# Mutations in a minibinder against a DUF5776 domain-containing protein from Listeria monocytogenes

Target sequence: TLLAKLKAGKPHTPASKNTYYTENPGKIKTLVQCDLYNSVDFTASHKTGGTYPSGTIFTIAGMAKTKGGTPRLKTKSGYFLTANKKFVKKI

Starting binder sequence: EEEEEEEDENSEPMRMLKGMSPAVLRKNAKFNLAEVERLAKEKGIKLSKEAQEAVKVARAVLKNPKASKKMLTRTLWALLGIVVDLDEAS

This is the structural model for those sequences.
């Protein structure tokens, strides 16, 4: 389908289309309610680190990736958080 | 005719939003409306005409206690896009 064609031949977007942080942002503030996970794979069974409202600040200890290459933030507590710029922003 | 909204609805960001209650969506949207105004002021950026209209619509939606979950979701998504744009403007 169209999605398959886009993934197969689509070059990465220009700089203005960076969906995820790929380098440690240091500190972030959440833009929406976010969950913390004990795995880079954000399944319900891994959602063990609590739920936090918009405006919550996390210190980021490092970066990780899913097997499929999706960036994740590793908080200083060791739990993983979305790296999506729609949901967290560097401060 | 391969316009498949199901793929957008199944994206990780959209799955996260779809899991939020209307109350949470409203809280998140109010937060981001304030964030748009704060970032624009902090960085001295004049919002585009399109962004100004989105903010106006967002205020109207949030004042409407009967706004649907779909409308709240679209409102939040639009505001998040503006926040990202403002945050990355340098």
């Amino acid at each position: 389908t169209l999605l398959a064609k886009l993934k197969a031949g689509k070059p990465h977007t220009p700089a203005s289309k960076n969906t995820y942080y790929t380098e440690n942002p240091g500190k972030i503030k959440t833009l929406v309610q976010c969950d913390l996970y004990n795995s880079v794979d954000f399944t319900a069974s891994h959602k063990t680190g609590g739920t936090y409202p918009s405006g919550t600040i996390f210190t980021i200890a490092g970066m990780a990736k899913t097997k499929g290459g999706t960036p994740r933030l590793k908080t200083k507590s060791g739990y993983f958080l979305t790296a999506n710029k729609k949901f967290v922003k560097k401060i | 005719e391969e316009e498949e909204e199901e793929e957008d609805e199944n994206s990780e960001p959209m799955r996260m939003l779809k899991g939020m209650s209307p109350a949470v969506l409203r809280k998140n949207a109010k937060f981001n409306l304030a964030e748009v105004e704060r970032l624009a002021k902090e960085k001295g950026i004049k919002l585009s005409k399109e962004a100004q209209e989105a903010v106006k619509v967002a205020r109207a939606v949030l004042k409407n206690p009967k706004a649907s979950k779909k409308m709240l979701t679209r409102t939040l998504w639009a505001l998040l896009g503006i926040v990202v744009d403002l945050d990355e403007a340098s």

All structures and binding effects described here are computed rather than measured, and may be mistaken.

## 1. R38→P and V84→W

Our calculations indicate that R38→P with V84→W disfavors complex formation, so the starting design remains the incumbent. Binder P38 removes a charge near target K89, but proline probably strains helix 2. In helix 4, V84 lies against target K85 and K86, whereas the larger W84 meets N18, T19 and K86. The binder moves, gaining contacts near the target's N-terminus while its L80 leaves target L31.

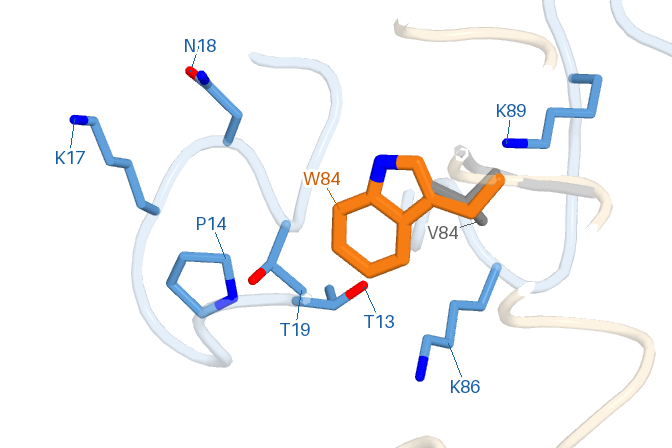
V84→W near target N18, T19 and K86, with the old binder superposed on the new pose, the old side chain gray, the new one orange and target residues blue. Dashes in these pictures mark polar contacts in a single prediction; the description keeps to bonds found in a majority of the models.

## 2. P13→V and L80→Y

Within the binder, P13→V and L80→Y sharply decrease predicted affinity, and no reliable pose emerges. In the incumbent, P13 of helix 1 rests on target F87, and L80 of helix 4 sits among target L31, V32, K86 and F87. Tyrosine may be too bulky there, although losing the proline could also matter.

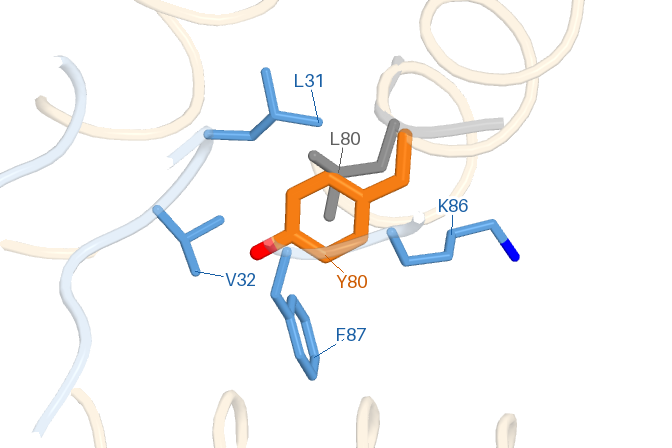
L80→Y near target L31, V32, K86 and F87, with the mutant superposed on the earlier pose.

## 3. K27→R and N28→D

The interaction between the target and the K27→R, N28→D mutant is predicted to benefit, and this mutant becomes the incumbent. Both positions lie in helix 2. Binder K27 has no persistent contact, and R27 only grazes target P53. In an adjusted pose, D28 keeps the asparagine's packing on target V32 and its hydrogen bond to the Q33 backbone, and adds a hydrogen bond to S54. A carboxylate is a good acceptor for a serine hydroxyl, which plausibly contributes.

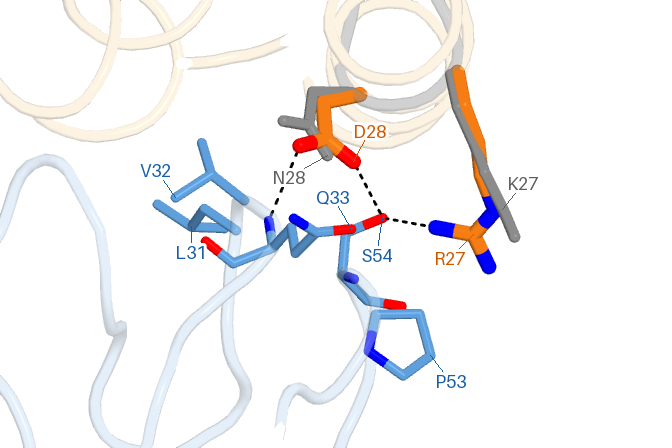
N28→D and K27→R near target V32, Q33, P53 and S54, with the old binder superposed on the new pose.

## 4. L80→F and E88→N

Following L80→F and E88→N, predicted binding is greatly reduced. Binder F80 retains target V32, K86 and F87 but loses L31, and the displaced binder no longer holds L76 against target V32. Further along helix 4, neutral N88 gives up the glutamate's salt bridge to target K85. Both crowding and the lost charge pair may be responsible.

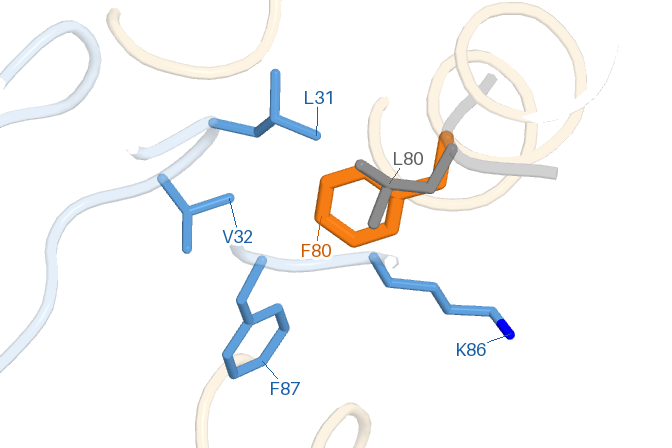
L80→F near target L31, V32, K86 and F87.

## 5. E1→N and L80→Q

E1→N and L80→Q are expected to make the binder bind better, and both are carried into the new incumbent. Binder N1 brushes target K17, where E1 has no lasting contact. Q80 gives up the leucine's packing on target L31 and F87, keeps V32 and K86, and hydrogen-bonds to the K86 backbone. Its slender, amide-tipped side chain seems suited to a site that offers both nonpolar surface and a backbone partner. The pose also changes, bringing binder E12 onto target F42 and binder R38 away from target K29.

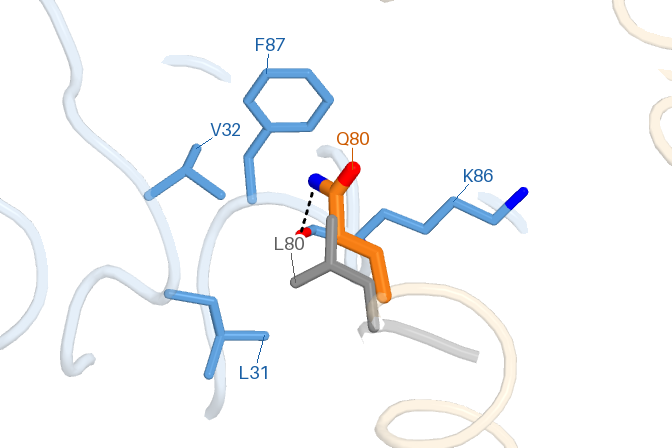
L80→Q near target L31, V32, K86 and F87.

## 6. K18→R and A60→I

Calculations indicate that K18→R with A60→I is roughly neutral toward complex formation, and neither mutation is kept. These binder positions, in helices 1 and 3, make no sustained target contact before or after, which probably explains their tolerance.

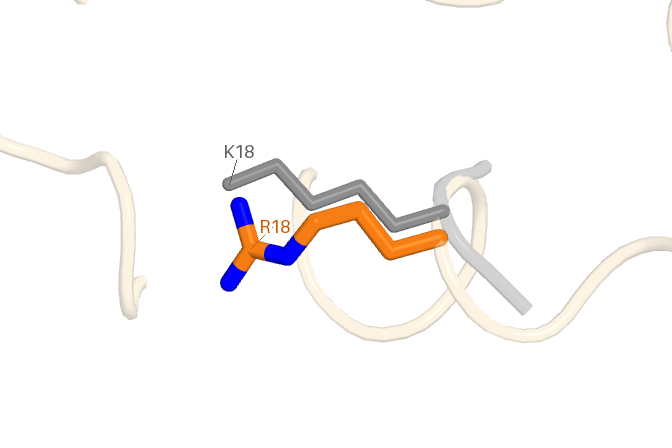
K18→R, with no target residue close enough to be drawn.

## 7. E5→S and K63→A

The E5→S and K63→A changes leave predicted affinity essentially unaltered, so the incumbent stands. Binder S5, in the N-terminal loop, loses a marginal contact with target A15, and position 63 in helix 3 stays off the interface. As the binder repositions, its E6 gains a hydrogen bond to target T19 and a salt bridge to K86, while its E12 leaves target F42. These changes may offset one another.

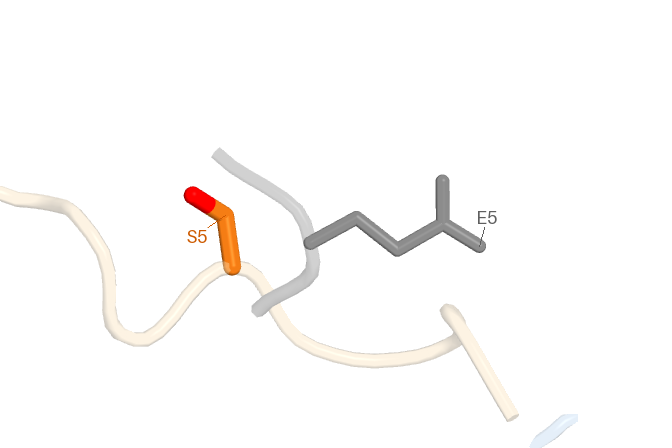
E5→S, with the old binder superposed on the new pose and no target residue within drawing range.

## 8. R38→M and Q80→L

The modelled interaction between the target and the R38→M, Q80→L mutant suffers. Binder M38 removes the like charge near target K89 and skims K29, which binder F31 and E35 now also engage, while binder E12 slips off target F42. L80 regains target L31 but cannot form the side-chain hydrogen bond to the K86 backbone. Together with mutant 5, this suggests that the bond is worth more than the extra nonpolar contact.

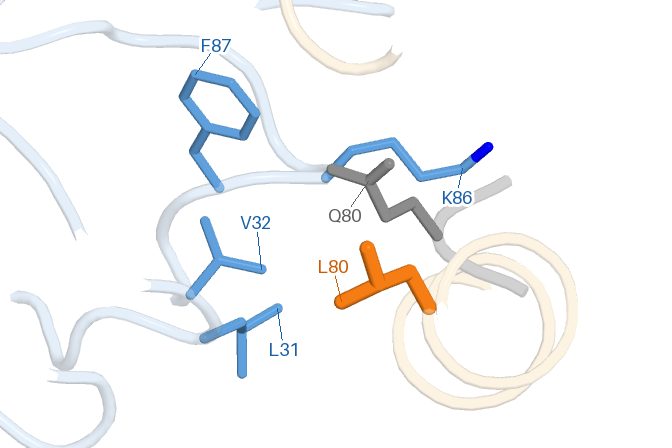
Q80→L near target L31, V32, K86 and F87.

## 9. E4→N and F31→I

With E4→N and F31→I, binding is predicted to be reduced. Binder position 4 has no regular target contact in either form, so position 31 in helix 2 is the likelier cause. Its phenyl ring covers target L31, S54 and G55, whereas the shorter, branched isoleucine hardly reaches S54. In the altered pose, binder V83 loses target L31, although binder D87 gains a salt bridge to target K89.

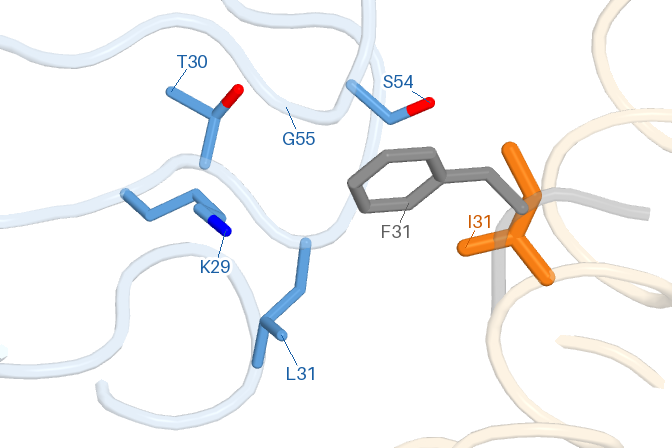
F31→I near target L31, S54 and G55.

## 10. E5→L and R38→E

E5→L and R38→E are expected to make the binder bind about as well as the incumbent, and are not retained. Binder L5 loses the faint contact with target A15. E38 removes the like charge near target K89 but finds no stable partner itself. The binder resettles with F31 and E35 against target K29 and with E12 off target F42. Reversing the charge at position 38 thus brings no evident net gain in this pairing.

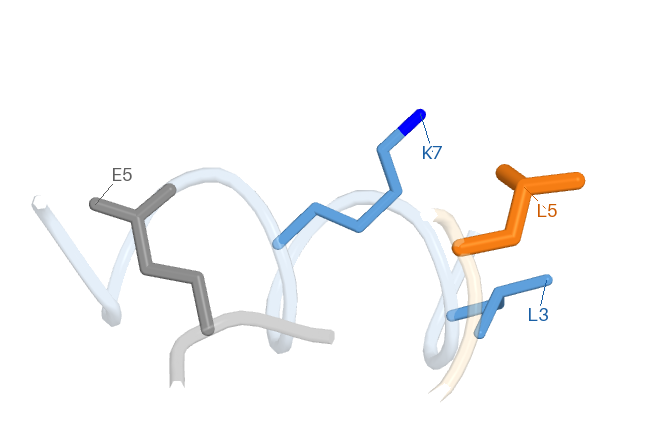
E5→L near target L3 and K7, with the old binder superposed on the new pose.

## 11. R27→K and D28→S

Our calculations indicate that R27→K with D28→S strongly disfavors complex formation. Binder position 27 is peripheral with either side chain. S28 still touches target V32 but loses the hydrogen bonds to the Q33 backbone and S54, probably because serine is too short. That loss is the more plausible cause, although binder D87 also leaves target K89.

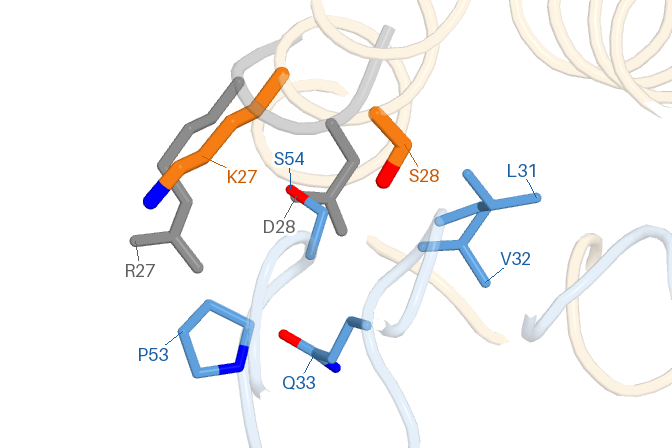
D28→S and R27→K near target V32, Q33, P53 and S54.

## 12. P13→W and F31→L

Within the binder, P13→W and F31→L decrease predicted affinity. Binder W13 keeps the proline's contact with target F87, and the new leucine reaches target L31 and S54 but not G55. The binder shifts so that its L17, Q80 and E12 lose target F87, V32 and F42, respectively. New salt bridges from binder E7 and E9 to target R72 and K86 apparently do not compensate.

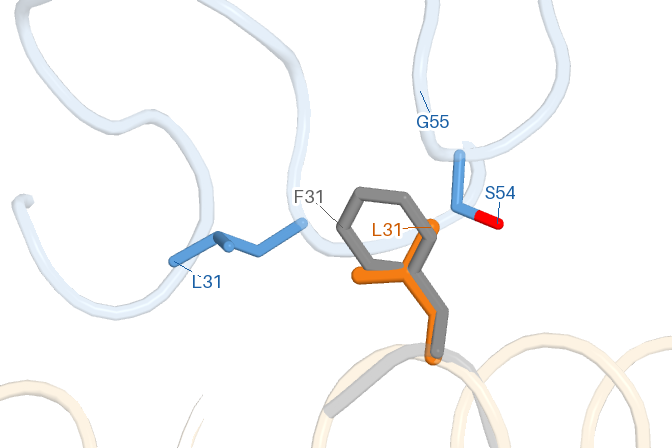
F31→L near target L31, S54 and G55, with the old binder superposed on the new pose.

## 13. V24→Q and L76→W

The interaction between the target and the V24→Q, L76→W mutant is predicted to suffer severely, with no dependable pose. In the incumbent, V24 of helix 2 contacts target Q33, and L76 of helix 4 contacts target V32. Several binder residues already surround V32, so an indole may not fit, though the glutamine could share responsibility.

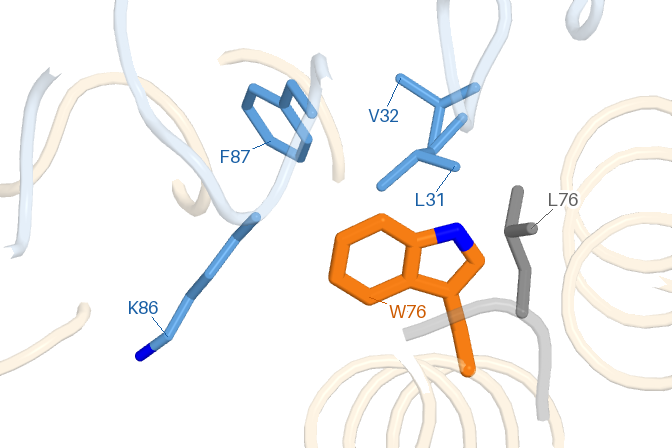
L76→W near target L31, V32, K86 and F87.

## 14. E12→V and D28→N

Following E12→V and D28→N, computed binding is reduced and the pose moves. In helix 1, binder V12 loses both the salt bridge to target R72 and the packing on F42. N28 preserves the contacts with target V32 and the Q33 backbone but not the hydrogen bond to S54. This agrees with mutant 3, although either loss could account for the decline.

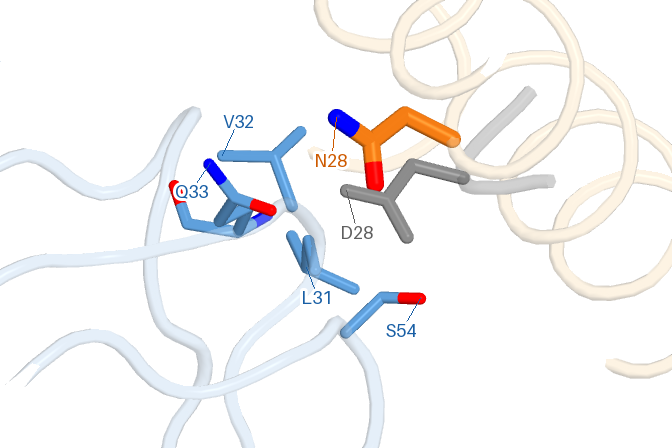
D28→N near target V32, Q33 and S54.

## 15. D28→E and F31→L

D28→E and F31→L are expected to make the binder bind much worse. Binder E28 retains the aspartate's contacts, but the leucine replacing F31 scarcely meets target S54 and misses target L31 and G55. Binder M20 and V83 also lose target V32 and L31, respectively. The drop exceeds that of mutant 12, which shares F31→L, so the longer glutamate may keep its hydrogen bonds only by displacing the binder.

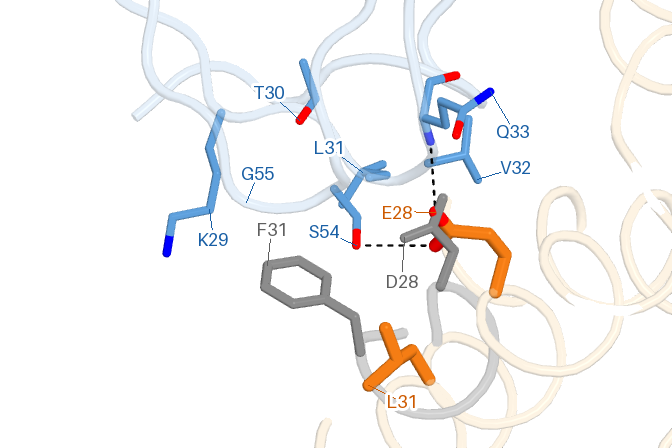
D28→E and F31→L near target L31, V32, Q33, S54 and G55.

## 16. L17→I and E35→A

Calculations indicate that L17→I with E35→A greatly disfavors complex formation. In helix 1, binder I17 still lies against target F87, whereas A35 in helix 2 abolishes the glutamate's salt bridge to target K89. Binder D87 pairs with K89 in the new pose, apparently without making up the loss. The branching of isoleucine may also disturb helix 1.

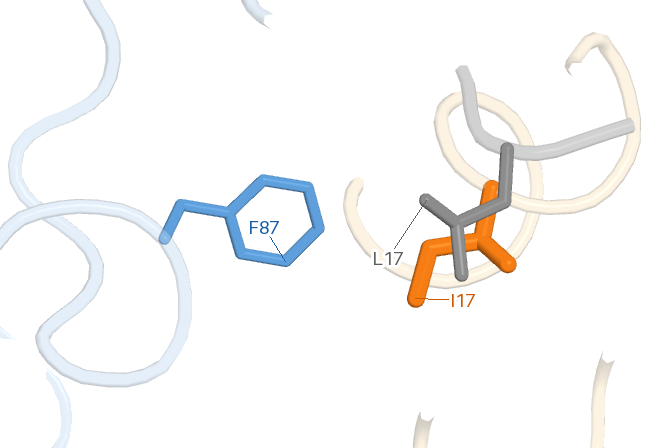
L17→I beside target F87.

## 17. R27→M and L76→Y

The R27→M and L76→Y changes markedly decrease predicted affinity, and the complex cannot be modelled with confidence. In the incumbent, R27 only brushes target Q33 and P53, while L76 packs against target V32. As in mutant 13, an aromatic side chain at position 76 is the more likely obstacle.

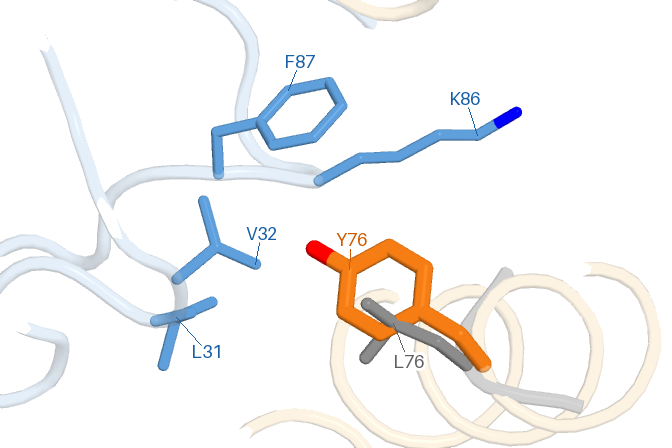
L76→Y near target L31, V32, K86 and F87.

## 18. E12→Q and L76→A

The modelled interaction between the target and the E12→Q, L76→A mutant suffers greatly. Uncharged Q12 in the binder keeps only a glancing contact with target R72 and leaves F42. A76 no longer reaches target V32, and binder D87 loses target K89 as the pose changes. With mutants 13 and 17, this suggests that position 76 needs a side chain of intermediate size.

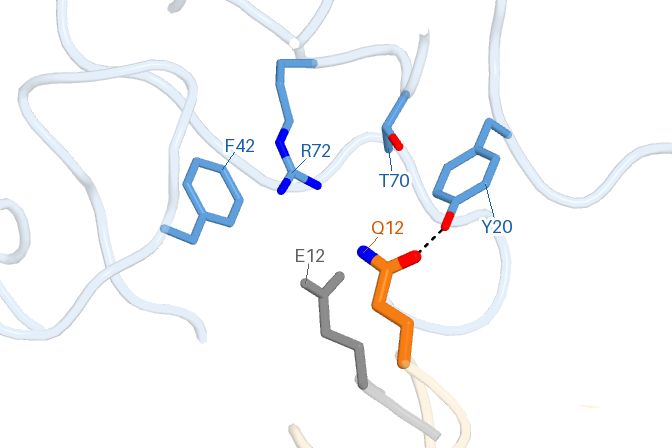
E12→Q near target F42 and R72.

## 19. E2→L and E12→K

After E2→L and E12→K, predicted binding is reduced and the binder repositions. In its N-terminal loop, L2 loses the glutamate's contacts with target P14 and K17. Binder K12 engages neither target F42 nor R72, and its positive charge is a poor match for the arginine.

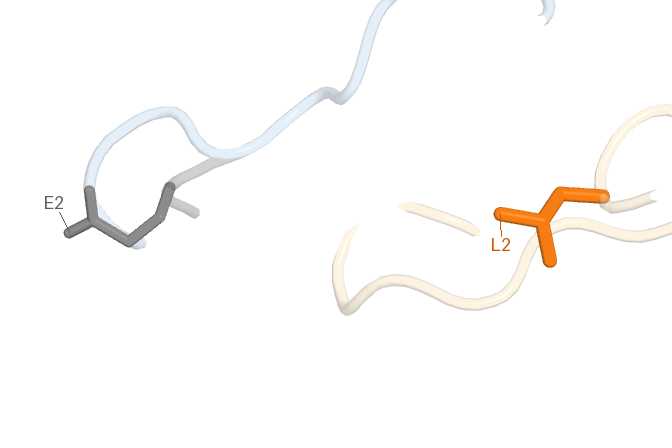
E2→L, with the old binder superposed on the new pose and no target residue near enough to show.

## Final design and requirements of the target

The best design overall is mutant 5, which carries E1→N, K27→R, N28→D and L80→Q. It is predicted to bind far better than the starting design, and its interface is modelled with confidence.

Final binder sequence: NEEEEEEDENSEPMRMLKGMSPAVLRRDAKFNLAEVERLAKEKGIKLSKEAQEAVKVARAVLKNPKASKKMLTRTLWALQGIVVDLDEAS

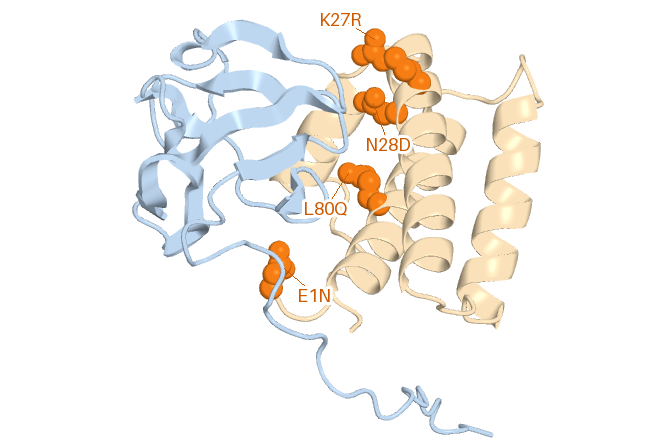
The final complex, with the target pale blue, the binder pale orange and side chains that differ from the start as orange spheres.

Because mutations occur in pairs, individual preferences are inferences. The predictions favor close nonpolar packing on two target loops. Binder M20, V24, L76 and V83 cover target L31, V32 and Q33, while binder P13, M16 and L17 gather on target F87. Position 76 appears to need a leucine-sized side chain, and position 31 an aromatic ring spanning target L31, S54 and G55.

The favored polar residues are aspartate at binder position 28, bonding to target S54 and the Q33 backbone, and glutamine at 80, bonding to the target K86 backbone. Binder N32 also bonds to the target L31 backbone, but is untested. Acidic residues at binder positions 12, 35 and 88 complement target R72, K89 and K85, respectively.

The predictions argue against aromatics at binder positions 76 and 80, smaller side chains at 31 and 76, a shorter or longer residue at 28, and loss of those acidic partners. Positions 5, 18, 60 and 63 appear tolerant, as does glutamate at 38, but the changes tried there offer no predicted gain.